Minibinder substitutions against a Nocardioides Tdi1 domain protein

The target was the T6SS immunity protein Tdi1 domain-containing protein from Nocardioides.

Target sequence: MPVELLRPATSDDVRGLADWTWLPGLVDQRPLLVTAFADVVLAGDDGLWFLSTVEGSLERCWADLDDLRAALDDVEAQDRFLHAWLVEGAARRGLEPGPGQSYAFTVAPVLGGAFTAANVQVLDSVVALSLNGQLHRQVGTGNPPAW

Starting binder: MASLEEILRSLEGMSLEEILAALPEILQARLRSAAGMSSSERQEVYEEIGEFQQEAAREAQRARRRERRRRRR

Predicted structure:
């Protein structure tokens, strides 16, 4: 079976989200699904939100699970939200996440890492989520020190 | 301030929670020290942070494996 693009969130995924609570609204949302790259779909009061570990952002993207399911029938949406083309490339390199694991960029894109399968590794999801949350908190939260 | 190599060595043997709790201050200090640098100098800081994060990820993965072994008994 190919690598799952989307799976139910687990308690280990919730552990990793502790380092993302600096994002407004996250603490009020319930994690539902995790992508192969440890991005997270969360339920809020007003719909479904997407946590992007690449962008360090949290945005409302879908009205509900039916809307999400319909949107992700589109290959372009699968590439944009789920990085499906990178999953395919990483799998061809023999990288396969086990239970509780995900793909992650070896050098984070915010630090200049390329969007290529060569820049992908497998980490436990809790590690991938935590490290990216800490990084984005410092780099992407407004005015980084004068660069 | 301790070098990134000294800091990485201090992470050896820590629990996953301890490693993850230690990293935010380190990242903040390095990014703050880049204030006022040229763009090429800042790129060098980003490369150091990237190398540090790769090594920190390895230590965190080791700590996670130790955590699993203890839970198995």
């Amino acid at each position: 079976m190919p690598v799952e693009l989307l799976r139910p969130a687990t308690s280990d995924d919730v552990r990793g989200l502790a380092d993302w609570t600096w994002l407004p609204g996250l603490v009020d949302q319930r994690p539902l699904l995790v992508t192969a790259f440890a991005d997270v779909v969360l339920a809020g009061d007003d719909g479904l939100w997407f946590l992007s570990t690449v962008e360090g952002s949290l945005e409302r993207c879908w009205a509900d699970l039916d809307d999400l399911r319909a949107a992700l029938d589109d290959v372009e949406a699968q590439d944009r939200f789920l990085h499906a083309w990178l999953v395919e490339g990483a799998a061809r390199r023999g990288l396969e996440p086990g239970p509780g694991q995900s793909y992650a960029f070896t050098v984070a894109p915010v630090l200049g890492g390329a969007f290529t399968a060569a820049n992908v590794q497998v980490l436990d999801s809790v590690v991938a989520l935590s490290l990216n949350g800490q990084l984005h908190r410092q780099v992407g939260t407004g005015n980084p020190p004068a660069w | 301030m301790a070098s990134l190599e000294e800091i990485l060595r201090s992470l050896e043997g820590m629990s996953l929670e301890e490693i993850l709790a230690a990293l935010p201050e380190i990242l903040q200090a390095r990014l703050r020290s880049a204030a006022g640098m040229s763009s090429s100098e800042r790129q060098e800081v980003y490369e150091e942070i990237g190398e540090f994060q790769q090594e920190a990820a390895r230590e965190a993965q080791r700590a996670r494996r130790r955590e699993r072994r203890r839970r198995r008994r």

Every structure and outcome here came from computation, not from an assay.

1. Modeling suggested that, with Q54A, the binder retained its affinity for the target. Q54, in helix 3, lay against the target's T106, and alanine kept that contact, so the glutamine amide seemed dispensable. With no gain, the starting binder remained the best design so far.

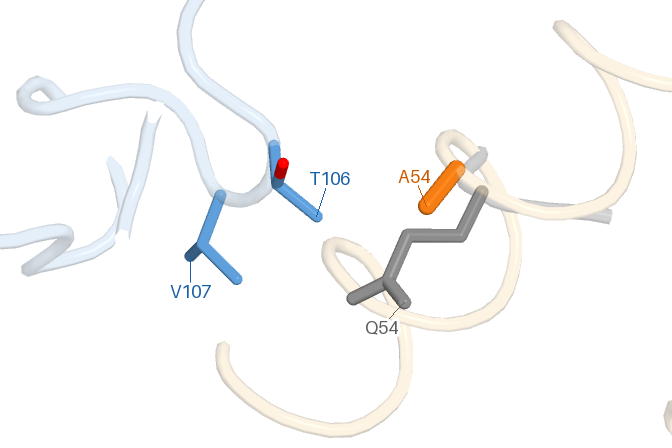
Q54A beside target T106 and V107, with the old side chain gray, the new one orange and target residues blue. The close-ups each come from a single predicted structure, whose polar contacts are dashed; the discussion ignores those that don't recur across predictions.

2. Introducing L31Y/A35L was predicted to lower binding sharply. L31, in helix 2, had nestled against the target's Q138, V139 and W147, while A35, in the following loop, only grazed target P145 and A146. The mutant could not be placed reliably on the target and was discarded. Either larger side chain might have crowded this patch.

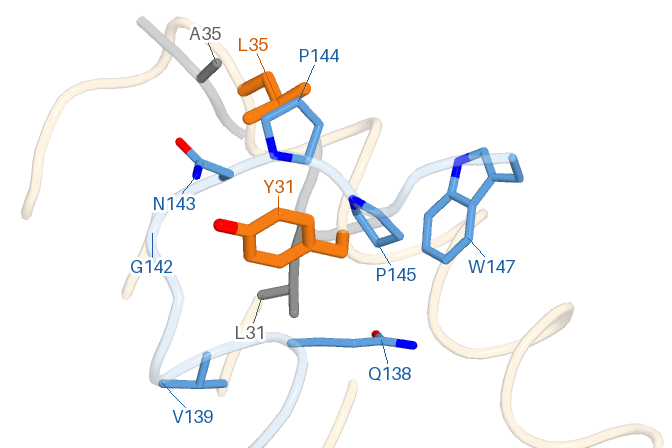
L31Y/A35L with target residues including Q138, V139, P145 and W147.

3. Versus the best design so far, M37R/R42P was probably a much weaker binder, and it was dropped. Loop residue M37 had no lasting target contact, but R42 in helix 3 lay against target W147 and hydrogen-bonded to the backbone of target A146 and W147. No trustworthy complex emerged. Proline cannot make those bonds and tends to distort helices, though its effect was not separated from that of M37R.

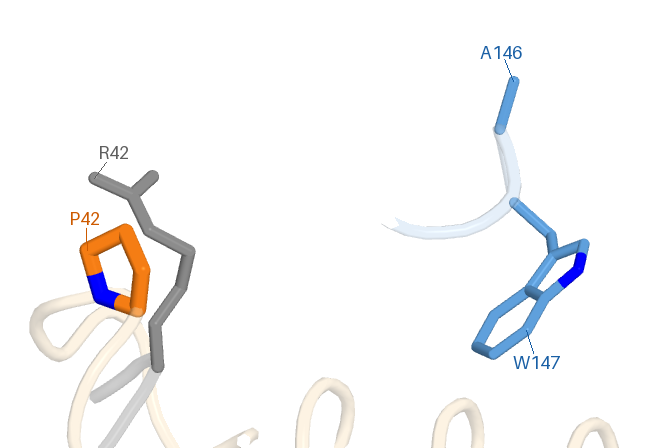
R42P with target A146 and W147.

4. With L20E/Y46S, the modeled binder lost much of its affinity, and the pair was rejected. L20 in helix 2 had rested on target S130, with a backbone hydrogen bond to target Q134. Y46 in helix 3 had covered target L111 and W147 and hydrogen-bonded to the latter. The mutant's binding mode was uncertain. Both substitutions removed hydrophobic surface, and either could have been responsible.

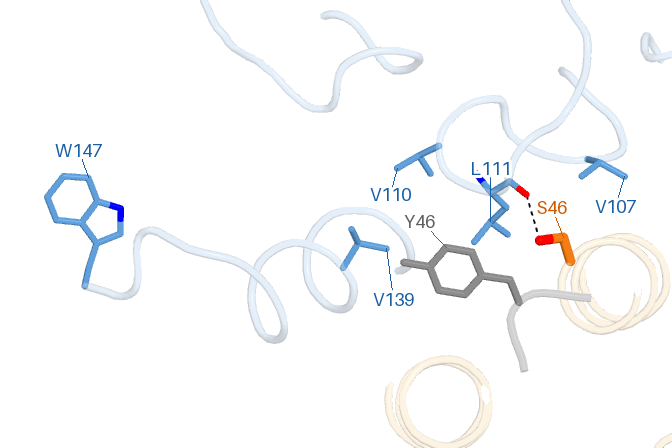
Y46S with target V107, V110, L111, V139 and W147.

5. Introducing Q43R was expected to lower binding, so it was not kept. Neither side chain at this helix 3 position touched the target consistently. Elsewhere, the binder lost L16's contact with target V126, along with A34's contact and R42's backbone-directed hydrogen bond to target W147. Any effect was apparently indirect.

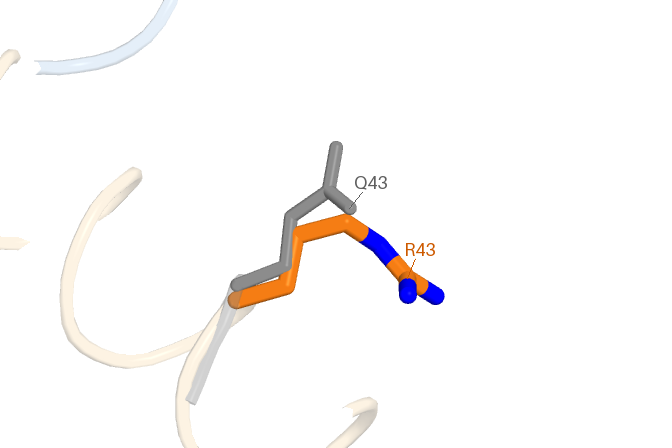
Q43R, with no target residue near enough to draw.

6. The L31Y mutant was probably a far weaker binder than the best design so far, and was discarded. Leucine had fitted against the target's Q138, V139 and W147, whereas tyrosine left no dependable model of the complex. This substitution was therefore enough to account for mutant 2, without clearing A35L. The site likely had no room for a rigid ring with a polar tip.

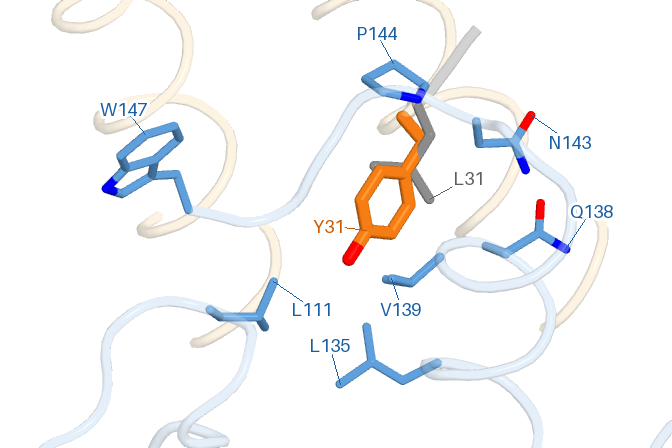
L31Y with target residues including L135, Q138, V139 and W147.

7. Modeling suggested that L16V cost the binder affinity, and leucine stayed. L16 in helix 2 had reached target V126, while the shorter valine only brushed target R15 and V127. Binder A34 and R42 also lost contact with target W147. Valine may have lacked the reach needed here, and it is less favorable in a helix.

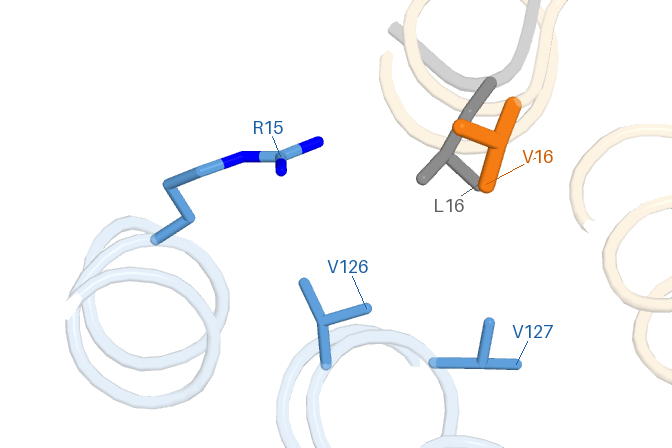
L16V with target R15, V126 and V127.

8. Introducing R64F was predicted to raise binding greatly. R64 in helix 3 had formed salt bridges with the target's D12 and D124, but also sat near the like charge of target R15. Phenylalanine lay against both aspartates and reached target V126. Binder R65 took up a salt bridge to target D124, and binder Q61 gained contact with target V127 while losing one hydrogen bond to D124. Added hydrophobic contact and relief of repulsion plausibly outweighed the lost bonds. This mutant became the best design so far.

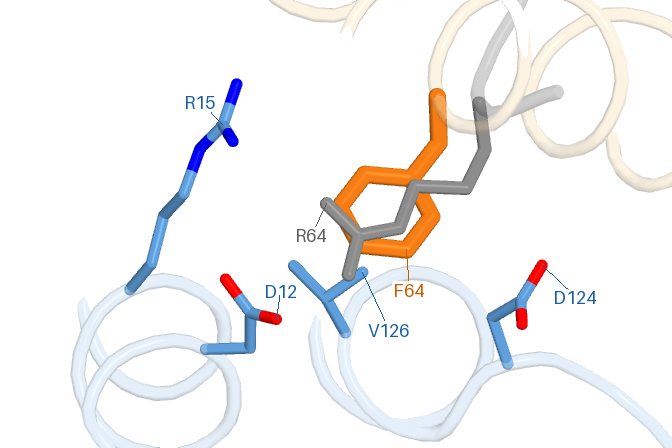
R64F with target D12, R15, D124 and V126.

9. Versus the new R64F design, L23F was probably the weaker binder, and it was set aside. L23 in helix 2 only skimmed target L131 and Q134, and phenylalanine pressed more fully on both. However, binder L27 shifted from target Q134 to L135, and binder Y46 lost target P145. The ring may have improved its own contacts by displacing its neighbors.

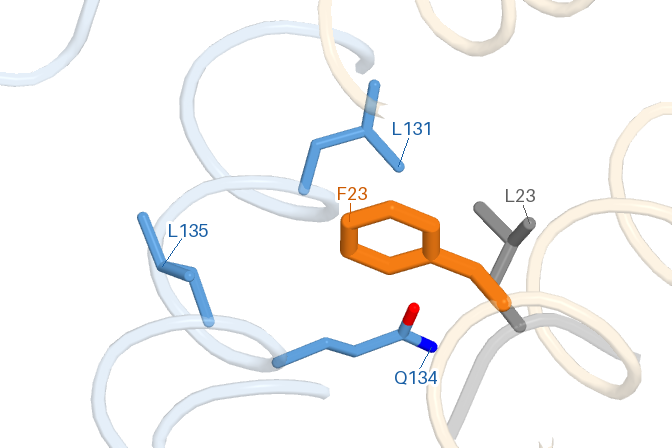
L23F with target L131, Q134 and L135.

10. With A35L/Q61M, modeling indicated a large loss of affinity, and neither was retained. Leucine gave loop position 35 a new contact with target W147. Methionine in helix 3 kept Q61's contacts with target L123 and V127, but lost those with target D124, including a hydrogen bond to its backbone. That missing bond was a plausible cause, although A35L could have contributed.

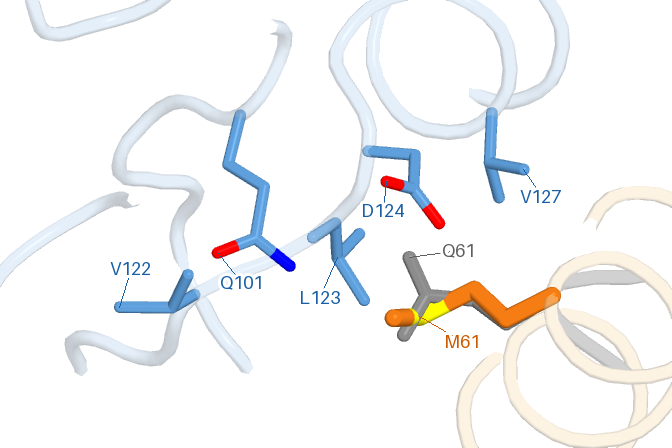
Q61M with target residues including L123, D124 and V127.

11. Introducing E17R/Q43L was expected to lower binding substantially, and the pair was dropped. In the best design so far, E17 in helix 2 lightly touched target R15, and Q43 lay against target W147. Neither replacement held a target contact. Reversing the charge near R15 may have been repulsive, but the loss at position 43 offered another explanation.

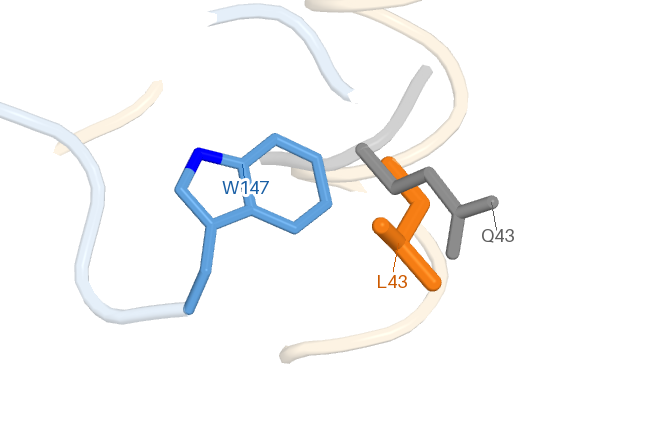
Q43L with target W147.

12. The L20F mutant was probably a weaker binder than the best design so far, and was not adopted. Phenylalanine preserved leucine's contact with target S130 and the backbone hydrogen bond to target Q134, and it additionally reached target V126. These contacts did not explain the decline.

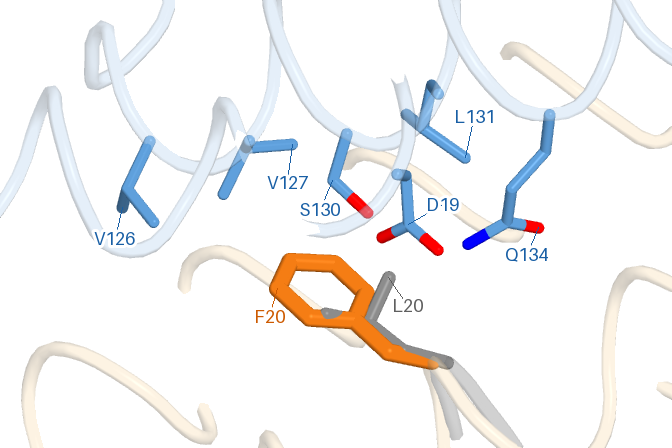
L20F with target residues including V126, S130 and Q134.

13. Modeling suggested that the binder kept about the same affinity with L16F. In this background, L16 made only glancing contact with target R15 and V126, whereas phenylalanine settled against both and against target V127. Binder A60 and Q61 lost their contacts with V127, so gains and losses may have canceled. Leucine was retained.

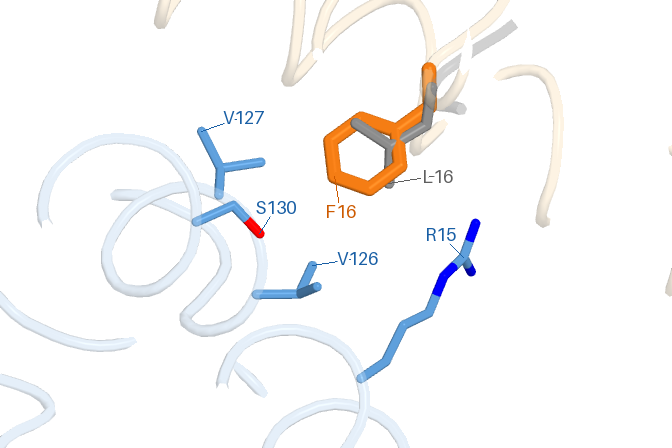
L16F with target R15, V126, V127 and S130.

14. Introducing R30Y/E47Q was predicted to raise binding. Neither position, in helices 2 and 3 respectively, held a target contact before or after. Binder L23 settled onto target L131 and Q134, while binder F64 lost target D12. A subtle change in how the helices sat was possible, but the contacts gave no clear cause, and neither substitution could be credited alone. Both joined R64F in the best design so far.

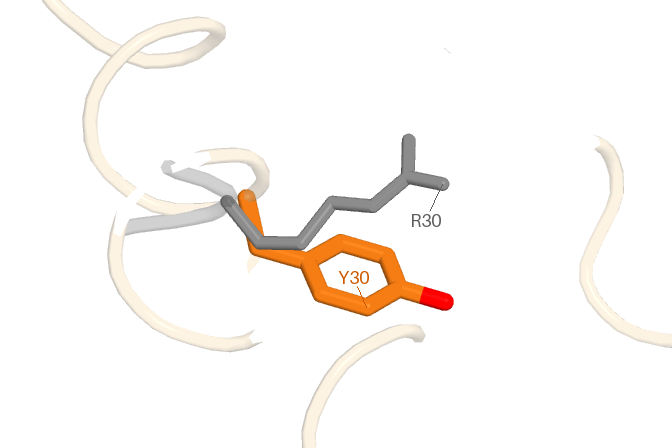
R30Y, with no target residue close enough to show.

15. Versus that updated design, R62A/R73Q was probably an equally good binder. R62 in helix 3 and R73 at the C-terminus had no persistent target contacts, nor did their replacements. These charges appeared unimportant to the interface, and the pair was not carried forward.

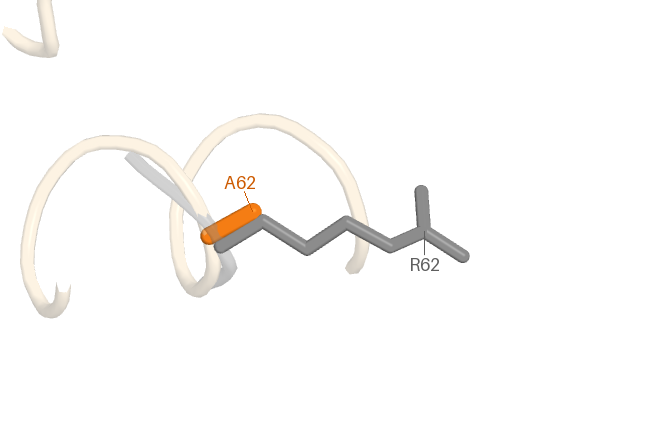
R62A, with no target residue within drawing distance.

16. With E67K, the modeled binder lost a great deal of affinity, so glutamate stayed. E67 in helix 3 had formed a salt bridge with target R15, and lysine made no stable target contact. Binder L27 and Q28 also lost target Q134 and Q138, respectively. Replacing an attraction with a like charge probably unsettled the wider interface.

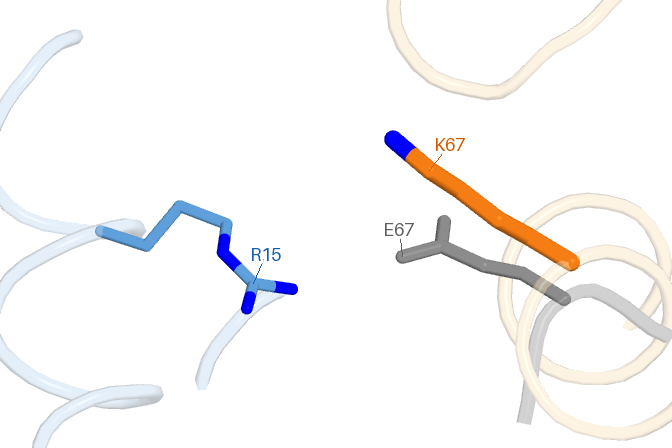
E67K with target R15.

17. Introducing Q61F was predicted to lower binding severely, and it was rejected. Q61 had lain against target L123 and D124 and hydrogen-bonded to the D124 backbone. With phenylalanine, no convincing bound arrangement was found. Like methionine in mutant 10, it could not supply that bond, which suggested a need for a polar side chain, although the ring's bulk may also have mattered.

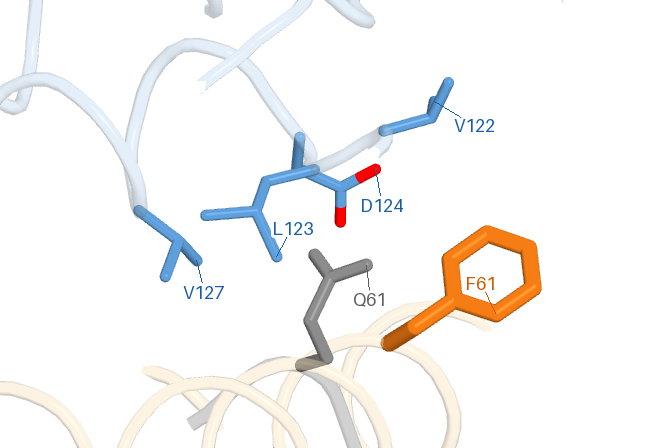
Q61F with target V122, L123, D124 and V127.

18. Versus the best design so far, L16W/R68N was probably a much weaker binder, and it was discarded. Tryptophan exchanged leucine's contact with target V126 for target V127 and S130, and asparagine lost R68's slight contact with target D12 in helix 3. Binder Q53 gained hydrogen bonds to the backbone of target T106 and A108, but E17 lost its salt bridge to target R15, and L20 and L27 lost their interactions with target Q134. Tryptophan may have pushed helix 2 out of place, though R68N was not tested separately.

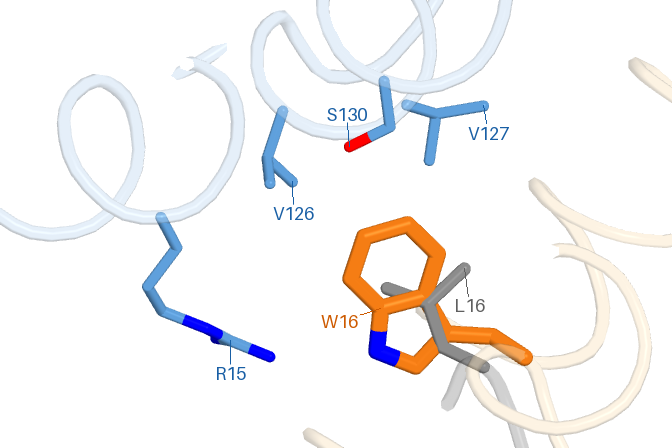
L16W with target R15, V126, V127 and S130.

The best design overall was mutant 14, carrying R30Y/E47Q/R64F. Its interface was modeled with confidence, and it was predicted to bind far better than the starting design.

Final binder: MASLEEILRSLEGMSLEEILAALPEILQAYLRSAAGMSSSERQEVYQEIGEFQQEAAREAQRAFRRERRRRRR

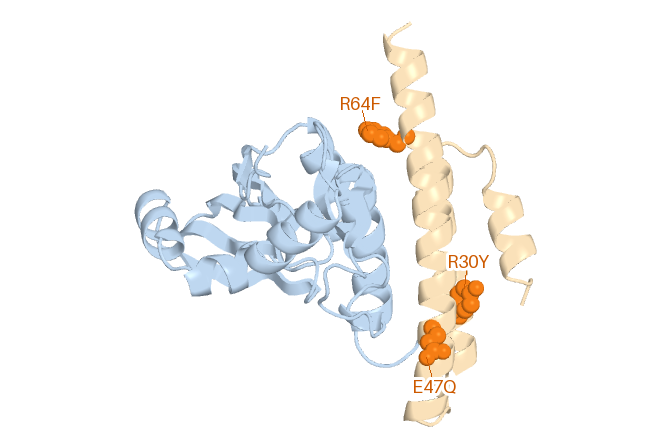
The final complex, with the target pale blue, the binder pale orange and side chains that differ from the start shown as orange spheres.

Overall, the predictions favored a binder that laid two helices along the target. In helix 2, they favored leucine at binder positions 16, 20, 23 and 31, running along target V126, S130, L131, Q134, Q138 and V139. Phenylalanine was tolerated at 16, but valine there, phenylalanine at 20 or 23, and especially tyrosine at 31 were disfavored. Extra contacts alone did not ensure better predicted binding.

In helix 3, the predictions favored phenylalanine at 64 against target D124 and V126, glutamine at 61 to hydrogen-bond to the D124 backbone, and glutamate at 67 to pair with target R15. Binder E17 also paired with R15, and Y46 and I49 covered target L111, although none of these was tested alone. Positions 54, 62 and 73 tolerated the changes tried, and Y30 and Q47 were favored as a pair. The main things the models argued against were positive charge facing target R15, a nonpolar residue at binder position 61, and added bulk where leucine already fitted.